The nanobody covers a surface formed mainly by two helices of a Pseudomonas transcriptional regulator, where hydrophobic side chains lie among lysines and arginines. Its CDR3 loop makes most of the contacts, helped by CDR2 and the framework. All structures and outcomes here are computed: a model's assessment of the interface judges each mutant, and nothing is measured.

Target: MSMAMTSQQQVEYLIGQVNALVGQIKLAKNSKGELGRIQAAEQLGHLRGYLTSLEHGGLILQQDGGRLHAALDRYAHFLKGHA

Starting nanobody: QVQLVESGGGLVQPGGSLRLSCAASGSDLSKKAVGWYRQAPGKQRELVAHILSSGSTNYADSVKGRFTISRDNAKNTVYLQMNSLKPEDTAVYYCNEWEDFTLSRPPYFDDEGDSWGQGTQVTVSS

Backbone model:
Amino acid sequence: MSMAMTSQQQVEYLIGQVNALVGQIKLAKNSKGELGRIQAAEQLGHLRGYLTSLEHGGLILQQDGGRLHAALDRYAHFLKGHA
Amino acid sequence: QVQLVESGGGLVQPGGSLRLSCAASGSDLSKKAVGWYRQAPGKQRELVAHILSSGSTNYADSVKGRFTISRDNAKNTVYLQMNSLKPEDTAVYYCNEWEDFTLSRPPYFDDEGDSWGQGTQVTVSS
């Protein structure tokens, strides 16, 4: 008996967490809040791992995975302050 | 150009209620994520609640069950209903908007020209 989330549920979870990250980055962009920046960077790494797991499991369409990678890469750029 | 104006703050006793408004011009909030933030004296600004273009909502643990974010697309306005207010909710409240991520659109994040409004003061005191 499987107790795992469906692939669709996992993708929707990831999208929700990506959007929560964007709201957090808004704070880090306009403040000198070092803790907020660290927390956002940790969450970013977690979400990359989650996405990679879905891809290795064949649980996400290649196009959708590509869009999520592009989003996470763009957000990582802004967290580094290399605007 | 986008202008977001916060209103509805005031002085209220503990246990009271207030409804904050975030009105926009130059941006269609029905197609954006909108977040409410707050900053208490001597503290960092924090995200309190947000609503996505899809209508999905999210809340900080400290306000869950007491605050409700909602959107009125006809008025291009987002609200924060604050109930059961506590002295620790005392802060200046700000709204901001961003292009939320969806699988149907390329990702976007603009780091230029982003500015906060003046906010609206909420004071909870006996």

Numbering is sequential along each chain and follows no antibody scheme.

## Positions 101 and 114

The first mutant changes CDR3 phenylalanine 101 to leucine and aspartate 114 to tyrosine. Phe101 packs against the target's Ile15, Val18, Arg67, Leu68 and Ala71, while Asp114 forms a salt bridge with its Lys26. Predicted affinity falls sharply. No reliable pose emerges, so the costs of losing the ring and the charge cannot be separated.

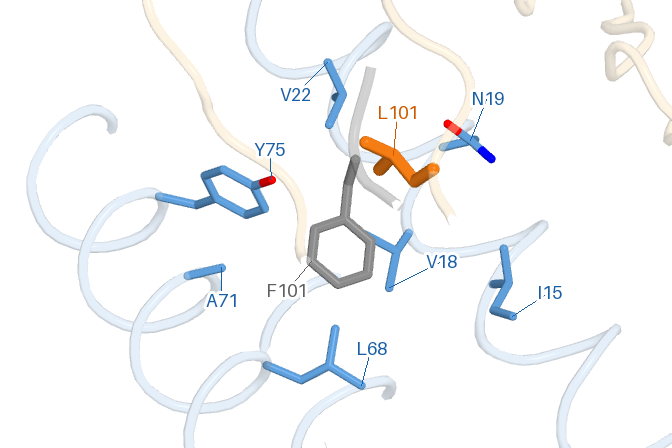
Phenylalanine 101 (gray) to leucine (orange), with target residues including Ile15, Val18, Leu68 and Ala71 in blue. Dashes in these pictures mark polar contacts in a single prediction; the text follows the consensus of the predictions, so the two can differ.

## Positions 107 and 108

In CDR3, proline 107 goes to aspartate and tyrosine 108 to proline. Pro107 rests on the target's Ala70 and Ala71, and Tyr108 grazes Arg74 and Tyr75. The modelled interaction gets stronger, and both changes are kept. Asp107 hydrogen-bonds to Tyr75 and, through backbone, to Arg74. Pro108 makes no lasting contact but may stiffen the loop.

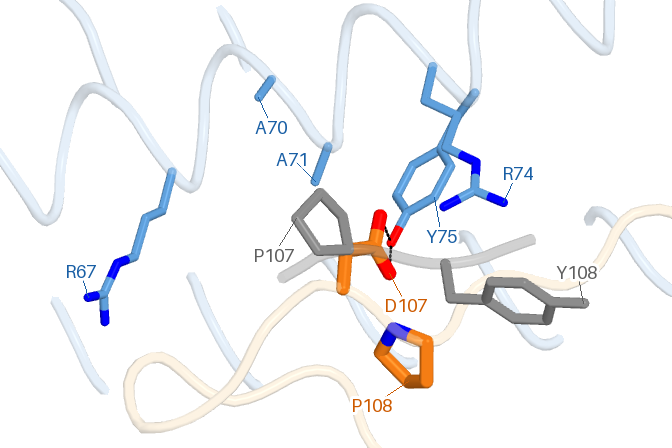
Proline 107 to aspartate and tyrosine 108 to proline, with target Ala71, Arg74 and Tyr75.

## Positions 98 and 111

Next come tryptophan 98 to glutamate and aspartate 111 to glutamate. Trp98 covers the target's Val22, Gly23 and Lys26 and hydrogen-bonds to Asn19; Asp111 touches Phe78. The pair is computed to be very unfavorable. The model finds no convincing pose, plausibly because a carboxylate cannot replace the broad indole surface.

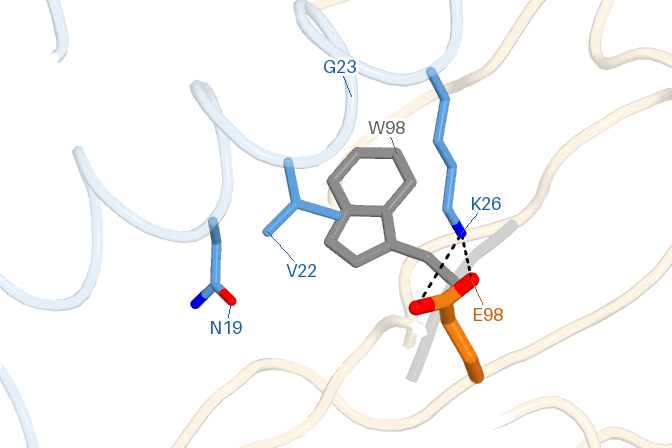
Tryptophan 98 to glutamate, with target Asn19, Val22, Gly23 and Lys26.

## Positions 109 and 112

Here phenylalanine 109 goes to leucine and glutamate 112 to asparagine. Phe109 lies against the target's Ile25, Arg74, Tyr75 and Phe78, and Glu112 has a backbone hydrogen bond with Lys29. Predicted affinity falls. Leu109 keeps the hydrophobic partners but loses Arg74, Asn112 disengages, and Asp107 loses its bond to Arg74. A new salt bridge from Asp111 to Lys29 apparently cannot compensate.

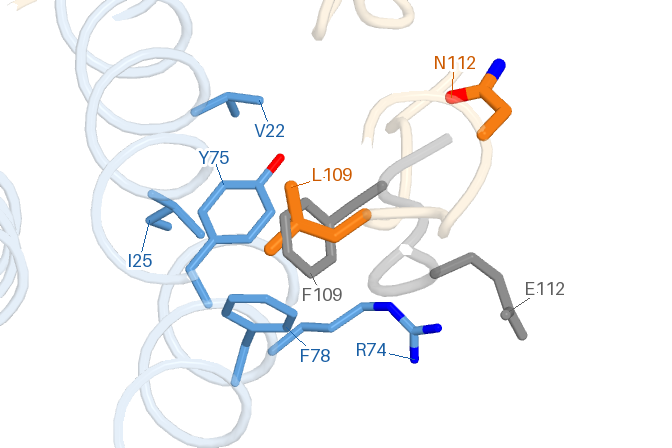
Phenylalanine 109 to leucine and glutamate 112 to asparagine, with target Ile25, Arg74, Tyr75 and Phe78.

## Positions 97 and 109

This mutant combines glutamate 97 to aspartate with phenylalanine 109 to methionine. Glu97 has a backbone hydrogen bond with the target's Lys26, and Phe109 sits by Tyr75 and Phe78. The modelled interaction gets much weaker. Asp97 lacks that bond, and Met109 trades Arg74 for Val22. A flexible chain may fit beside the target's aromatics less well than a ring.

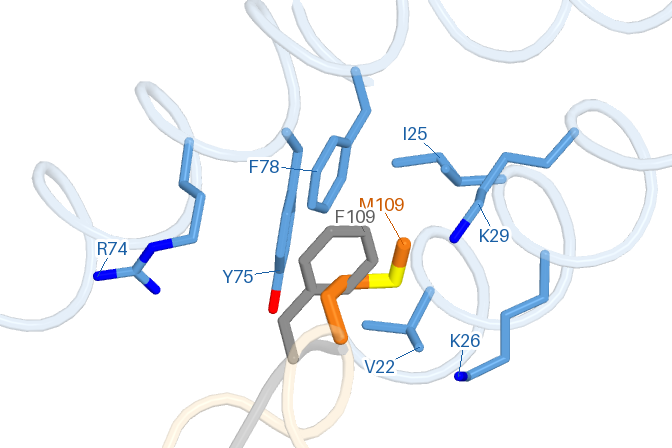
Phenylalanine 109 to methionine, with target Val22, Ile25, Tyr75 and Phe78.

## Positions 96, 109 and 111

Phenylalanine 109 to methionine returns, with asparagine 96 to serine and aspartate 111 to asparagine. Asn96 touches the target's Lys26, while Phe109 and Asp111 share Phe78. Predicted affinity drops steeply. Ser96 and Asn111 make no stable contact, and the binder's Glu97 and Trp98 each lose a hydrogen bond. Methionine is a suspect again, but has not been tested alone.

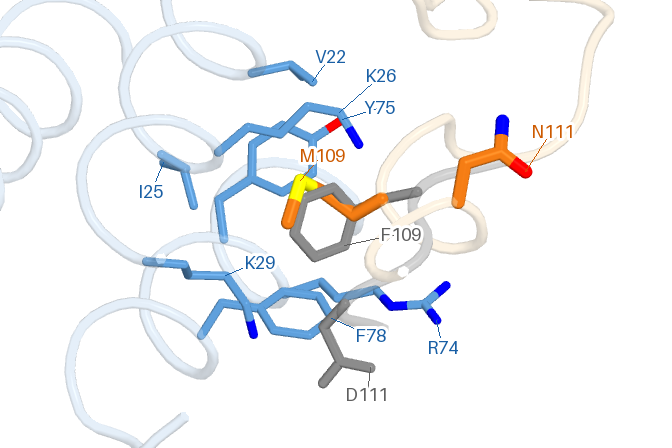
Phenylalanine 109 to methionine and aspartate 111 to asparagine, with target Lys29, Tyr75 and Phe78.

## Positions 103 and 109

Leucine 103 goes to tyrosine and phenylalanine 109 to tryptophan. Leu103 nestles against the target's Ile15, Asp64 and Leu68, and Phe109 against Ile25, Arg74, Tyr75 and Phe78. The result is computed to be strongly unfavorable. Tyr103 adds packing on Arg67, Trp109 swaps Arg74 for Lys29, and framework contacts rearrange. The extra bulk may seat the nanobody less well.

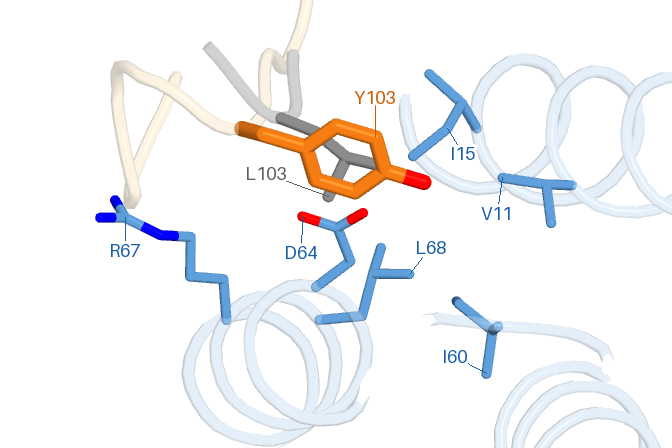
Leucine 103 to tyrosine, with target Ile15, Asp64, Arg67 and Leu68.

## Positions 100 and 105

The changes are aspartate 100 to glutamate and arginine 105 to glycine. Asp100 only brushes the target's Asn19, and Arg105 has no regular partner. Predicted affinity rises, making this the best design so far. The longer Glu100 packs on Asn19, and Gly105 forms a backbone hydrogen bond with Arg67, perhaps helped by flexibility and the removal of a like charge. The pose shifts: framework Tyr37 releases the target's Gly23 and Leu27, while framework Arg45 and Leu47 engage Asn30, Lys26 and Leu27.

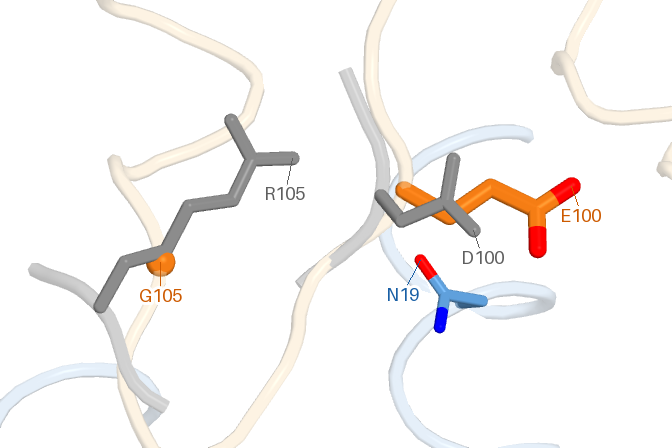
Aspartate 100 to glutamate and arginine 105 to glycine, with target Asn19.

## Positions 101 and 107

Now phenylalanine 101 goes to arginine and aspartate 107 to phenylalanine. Phe101 occupies the target patch around Val18 and Leu68; Asp107 now has a salt bridge with Arg74 and a hydrogen bond to Tyr75. The modelled interaction gets far weaker. Arg101 turns toward Val22 and Tyr75, while Phe107 takes over Arg67, Leu68 and Ala71 in a shifted pose. The patch seems to attract a ring, but here the salt bridge is forfeited.

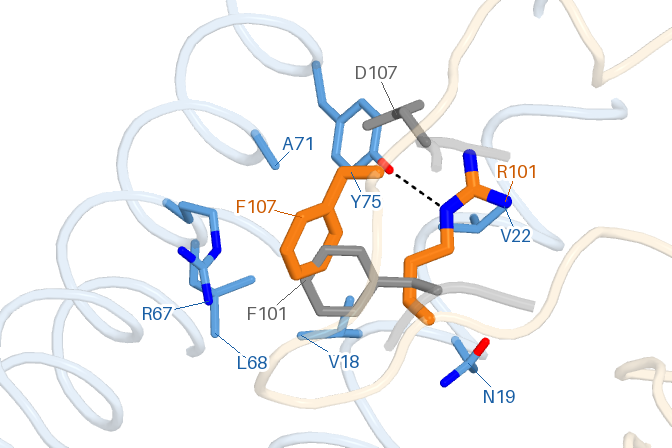
Phenylalanine 101 to arginine and aspartate 107 to phenylalanine, with target Val18, Leu68, Ala71 and Tyr75.

## Positions 101, 107 and 109

This mutant carries phenylalanine 101 to methionine, aspartate 107 to glutamate and phenylalanine 109 to isoleucine. Phe101 and Asp107 sit as just described, and Phe109 now spans the target's Val22, Ile25, Lys26, Tyr75 and Phe78. Predicted affinity falls a long way. Met101 loses Ile15, Val18 and Ala71, Ile109 disengages, and the pose moves. Glu107 keeps the salt bridge but loses Tyr75, so charge pairing alone seems insufficient.

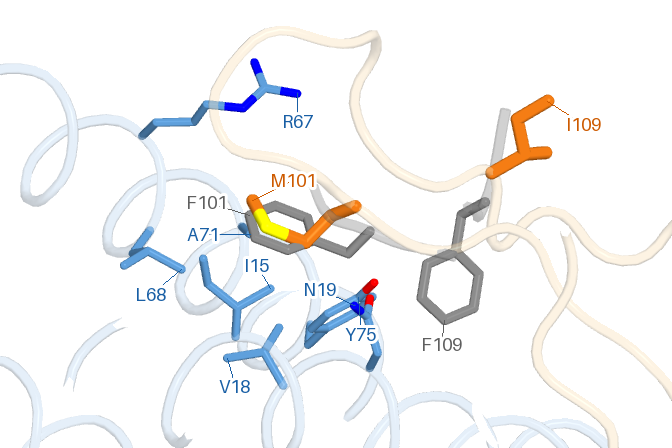
Phenylalanine 101 to methionine and phenylalanine 109 to isoleucine, with target Ile15, Val18, Leu68 and Tyr75.

## Positions 101, 103 and 109

Phenylalanine 101 to tyrosine joins leucine 103 to tyrosine and phenylalanine 109 to histidine. Phe101 and Leu103 share the target's Ile15 and Leu68, while Phe109 covers Val22 and Phe78. The combination is computed to be highly unfavorable. Both tyrosines keep most of the packing, but His109 finds no firm contact and the pose shifts. Its smaller, polar ring probably suits that greasy site poorly.

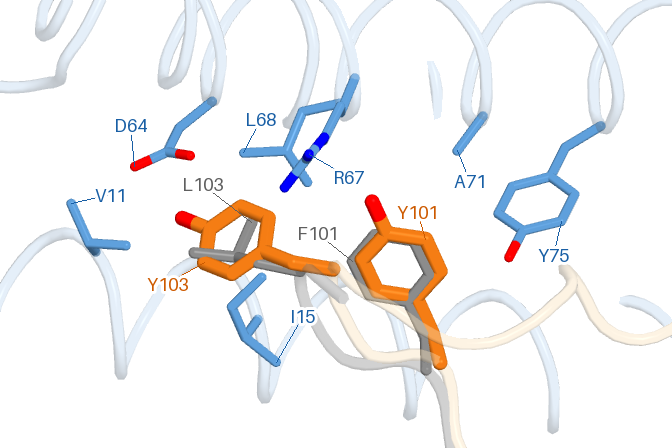
Phenylalanine 101 to tyrosine and leucine 103 to tyrosine, with target Val11, Ile15 and Leu68.

## Positions 50, 100 and 103

CDR2 histidine 50 goes to isoleucine, glutamate 100 to phenylalanine and leucine 103 to arginine. His50 touches the target's Gly23 and Leu27, Glu100 touches Asn19, and Leu103 meets Ile15, Asp64 and Leu68. The modelled interaction weakens greatly. Ile50 loses Leu27, and Phe100 moves onto Phe101's patch, possibly competing with it. Arg103 forms a salt bridge with Asp64 but abandons Ile15 and Leu68, probably a poor exchange.

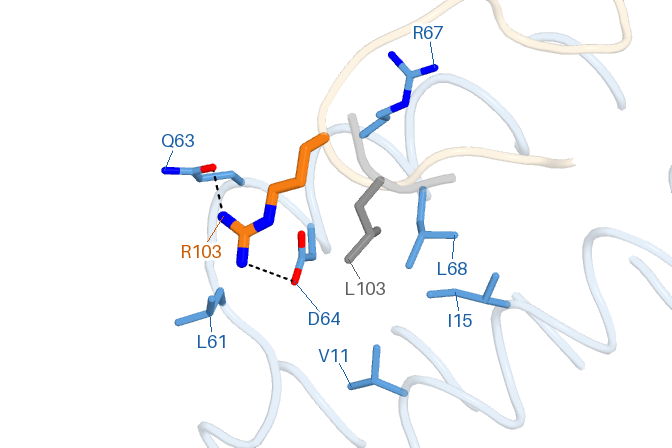
Leucine 103 to arginine, with target Ile15, Asp64 and Leu68.

## Positions 59 and 106

CDR2 tyrosine 59 goes to proline and CDR3 proline 106 to tryptophan. Tyr59 skims the target's Leu27, and Pro106 its Arg67. Predicted affinity drops heavily. Pro59 makes no lasting contact, Trp106 still only skims Arg67, and the pose shifts. Such slight contacts explain little; moving prolines in and out may disturb the backbone.

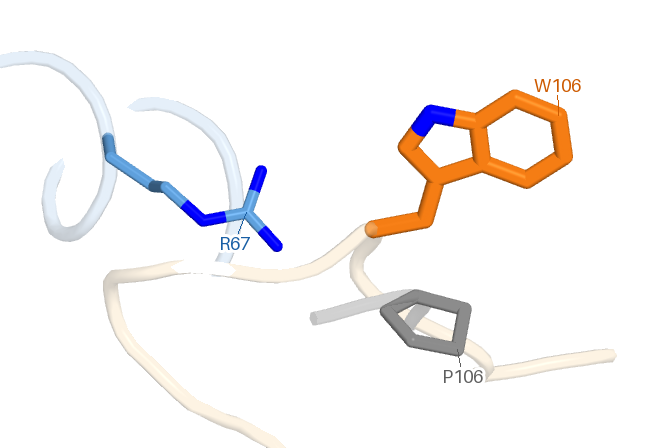
Proline 106 to tryptophan, with target Arg67.

## Positions 29, 30 and 104

In CDR1, leucine 29 goes to valine and serine 30 to glutamate, and in CDR3, serine 104 to aspartate. None consistently touches the target. The modelled interaction gets stronger, and all three are carried forward. The new residues stay clear of the target too, so contacts do not explain the gain. Added negative charge might complement the basic surface from a distance.

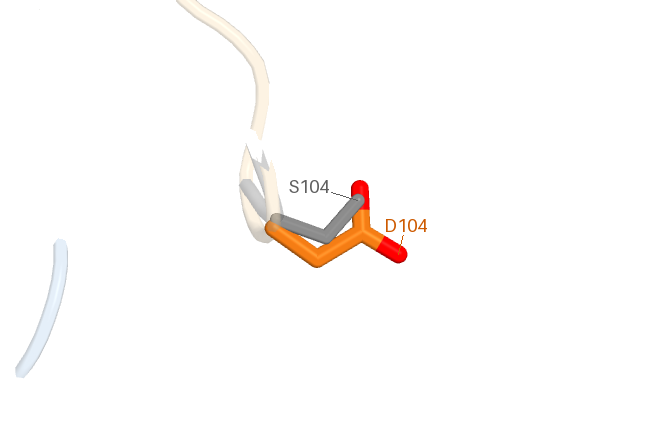
Serine 104 to aspartate, with no target residue close enough to draw.

## Positions 29 and 30

Valine 29 to leucine and glutamate 30 to serine restore the original CDR1 and leave Asp104 in place. Neither Val29 nor Glu30 has a steady target partner. Predicted affinity falls. The restored residues have none either, so the valine and glutamate pair appears to help indirectly.

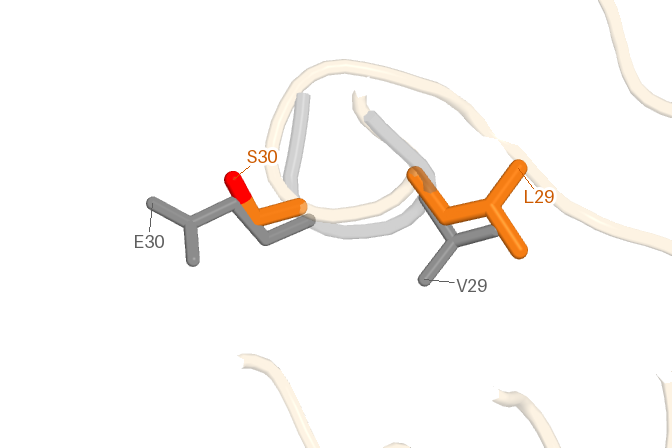
Valine 29 to leucine and glutamate 30 to serine, with no target residue near enough to show.

## Positions 101 and 109

Phenylalanine 101 goes to asparagine and phenylalanine 109 to leucine. The rings cover the target patches around Leu68 and Phe78, respectively. This is computed to be very unfavorable. Leu109 keeps its partners except Lys26, whereas Asn101 merely grazes Asn19 and the binder's Leu103 loses the target's Ile15. The vacated hydrophobic patch is the likelier cause.

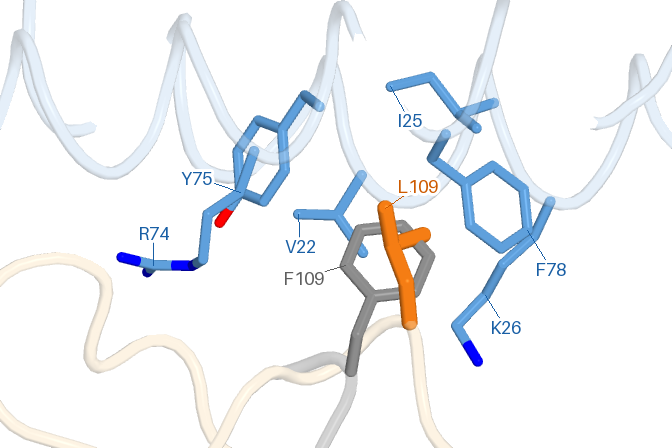
Phenylalanine 109 to leucine, with target Val22, Ile25, Tyr75 and Phe78.

## What the target wants

The best design overall carries Val29, Glu30, Glu100, Asp104, Gly105, Asp107 and Pro108. Its modelled interaction is far stronger than the starting nanobody's, and its interface is confidently predicted.

Final nanobody: QVQLVESGGGLVQPGGSLRLSCAASGSDVEKKAVGWYRQAPGKQRELVAHILSSGSTNYADSVKGRFTISRDNAKNTVYLQMNSLKPEDTAVYYCNEWEEFTLDGPDPFDDEGDSWGQGTQVTVSS

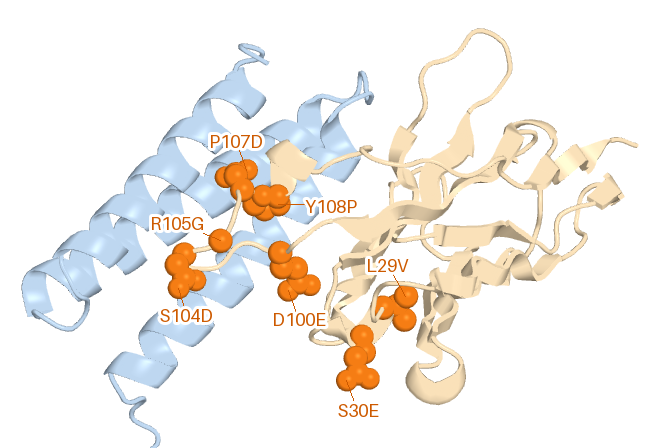
The final complex, target pale blue and binder pale orange, with side chains that differ from the start as orange spheres.

The predictions favor three hydrophobic anchors: Phe101 on the target's Ile15, Val18, Leu68 and Ala71, Leu103 beside it, and Phe109 on Val22, Ile25, Tyr75 and Phe78. Trp98, against the target's Lys26, also appears worth keeping. Every mutant replacing one of these fares worse, though always with other changes alongside.

Around the anchors, the models favor acids facing the target's bases: Asp107 and Asp110 pair with Arg74, and Glu112 with Lys26. Backbone hydrogen bonds from binder positions 102, 103 and 105 hold the target's Arg67, with glycine favored at 105 in combination with Glu100. The predictions argue against shrinking or enlarging the anchors, making them polar or charged, or trading their packing for a salt bridge. They also advise care with prolines, even where these hardly reach the target.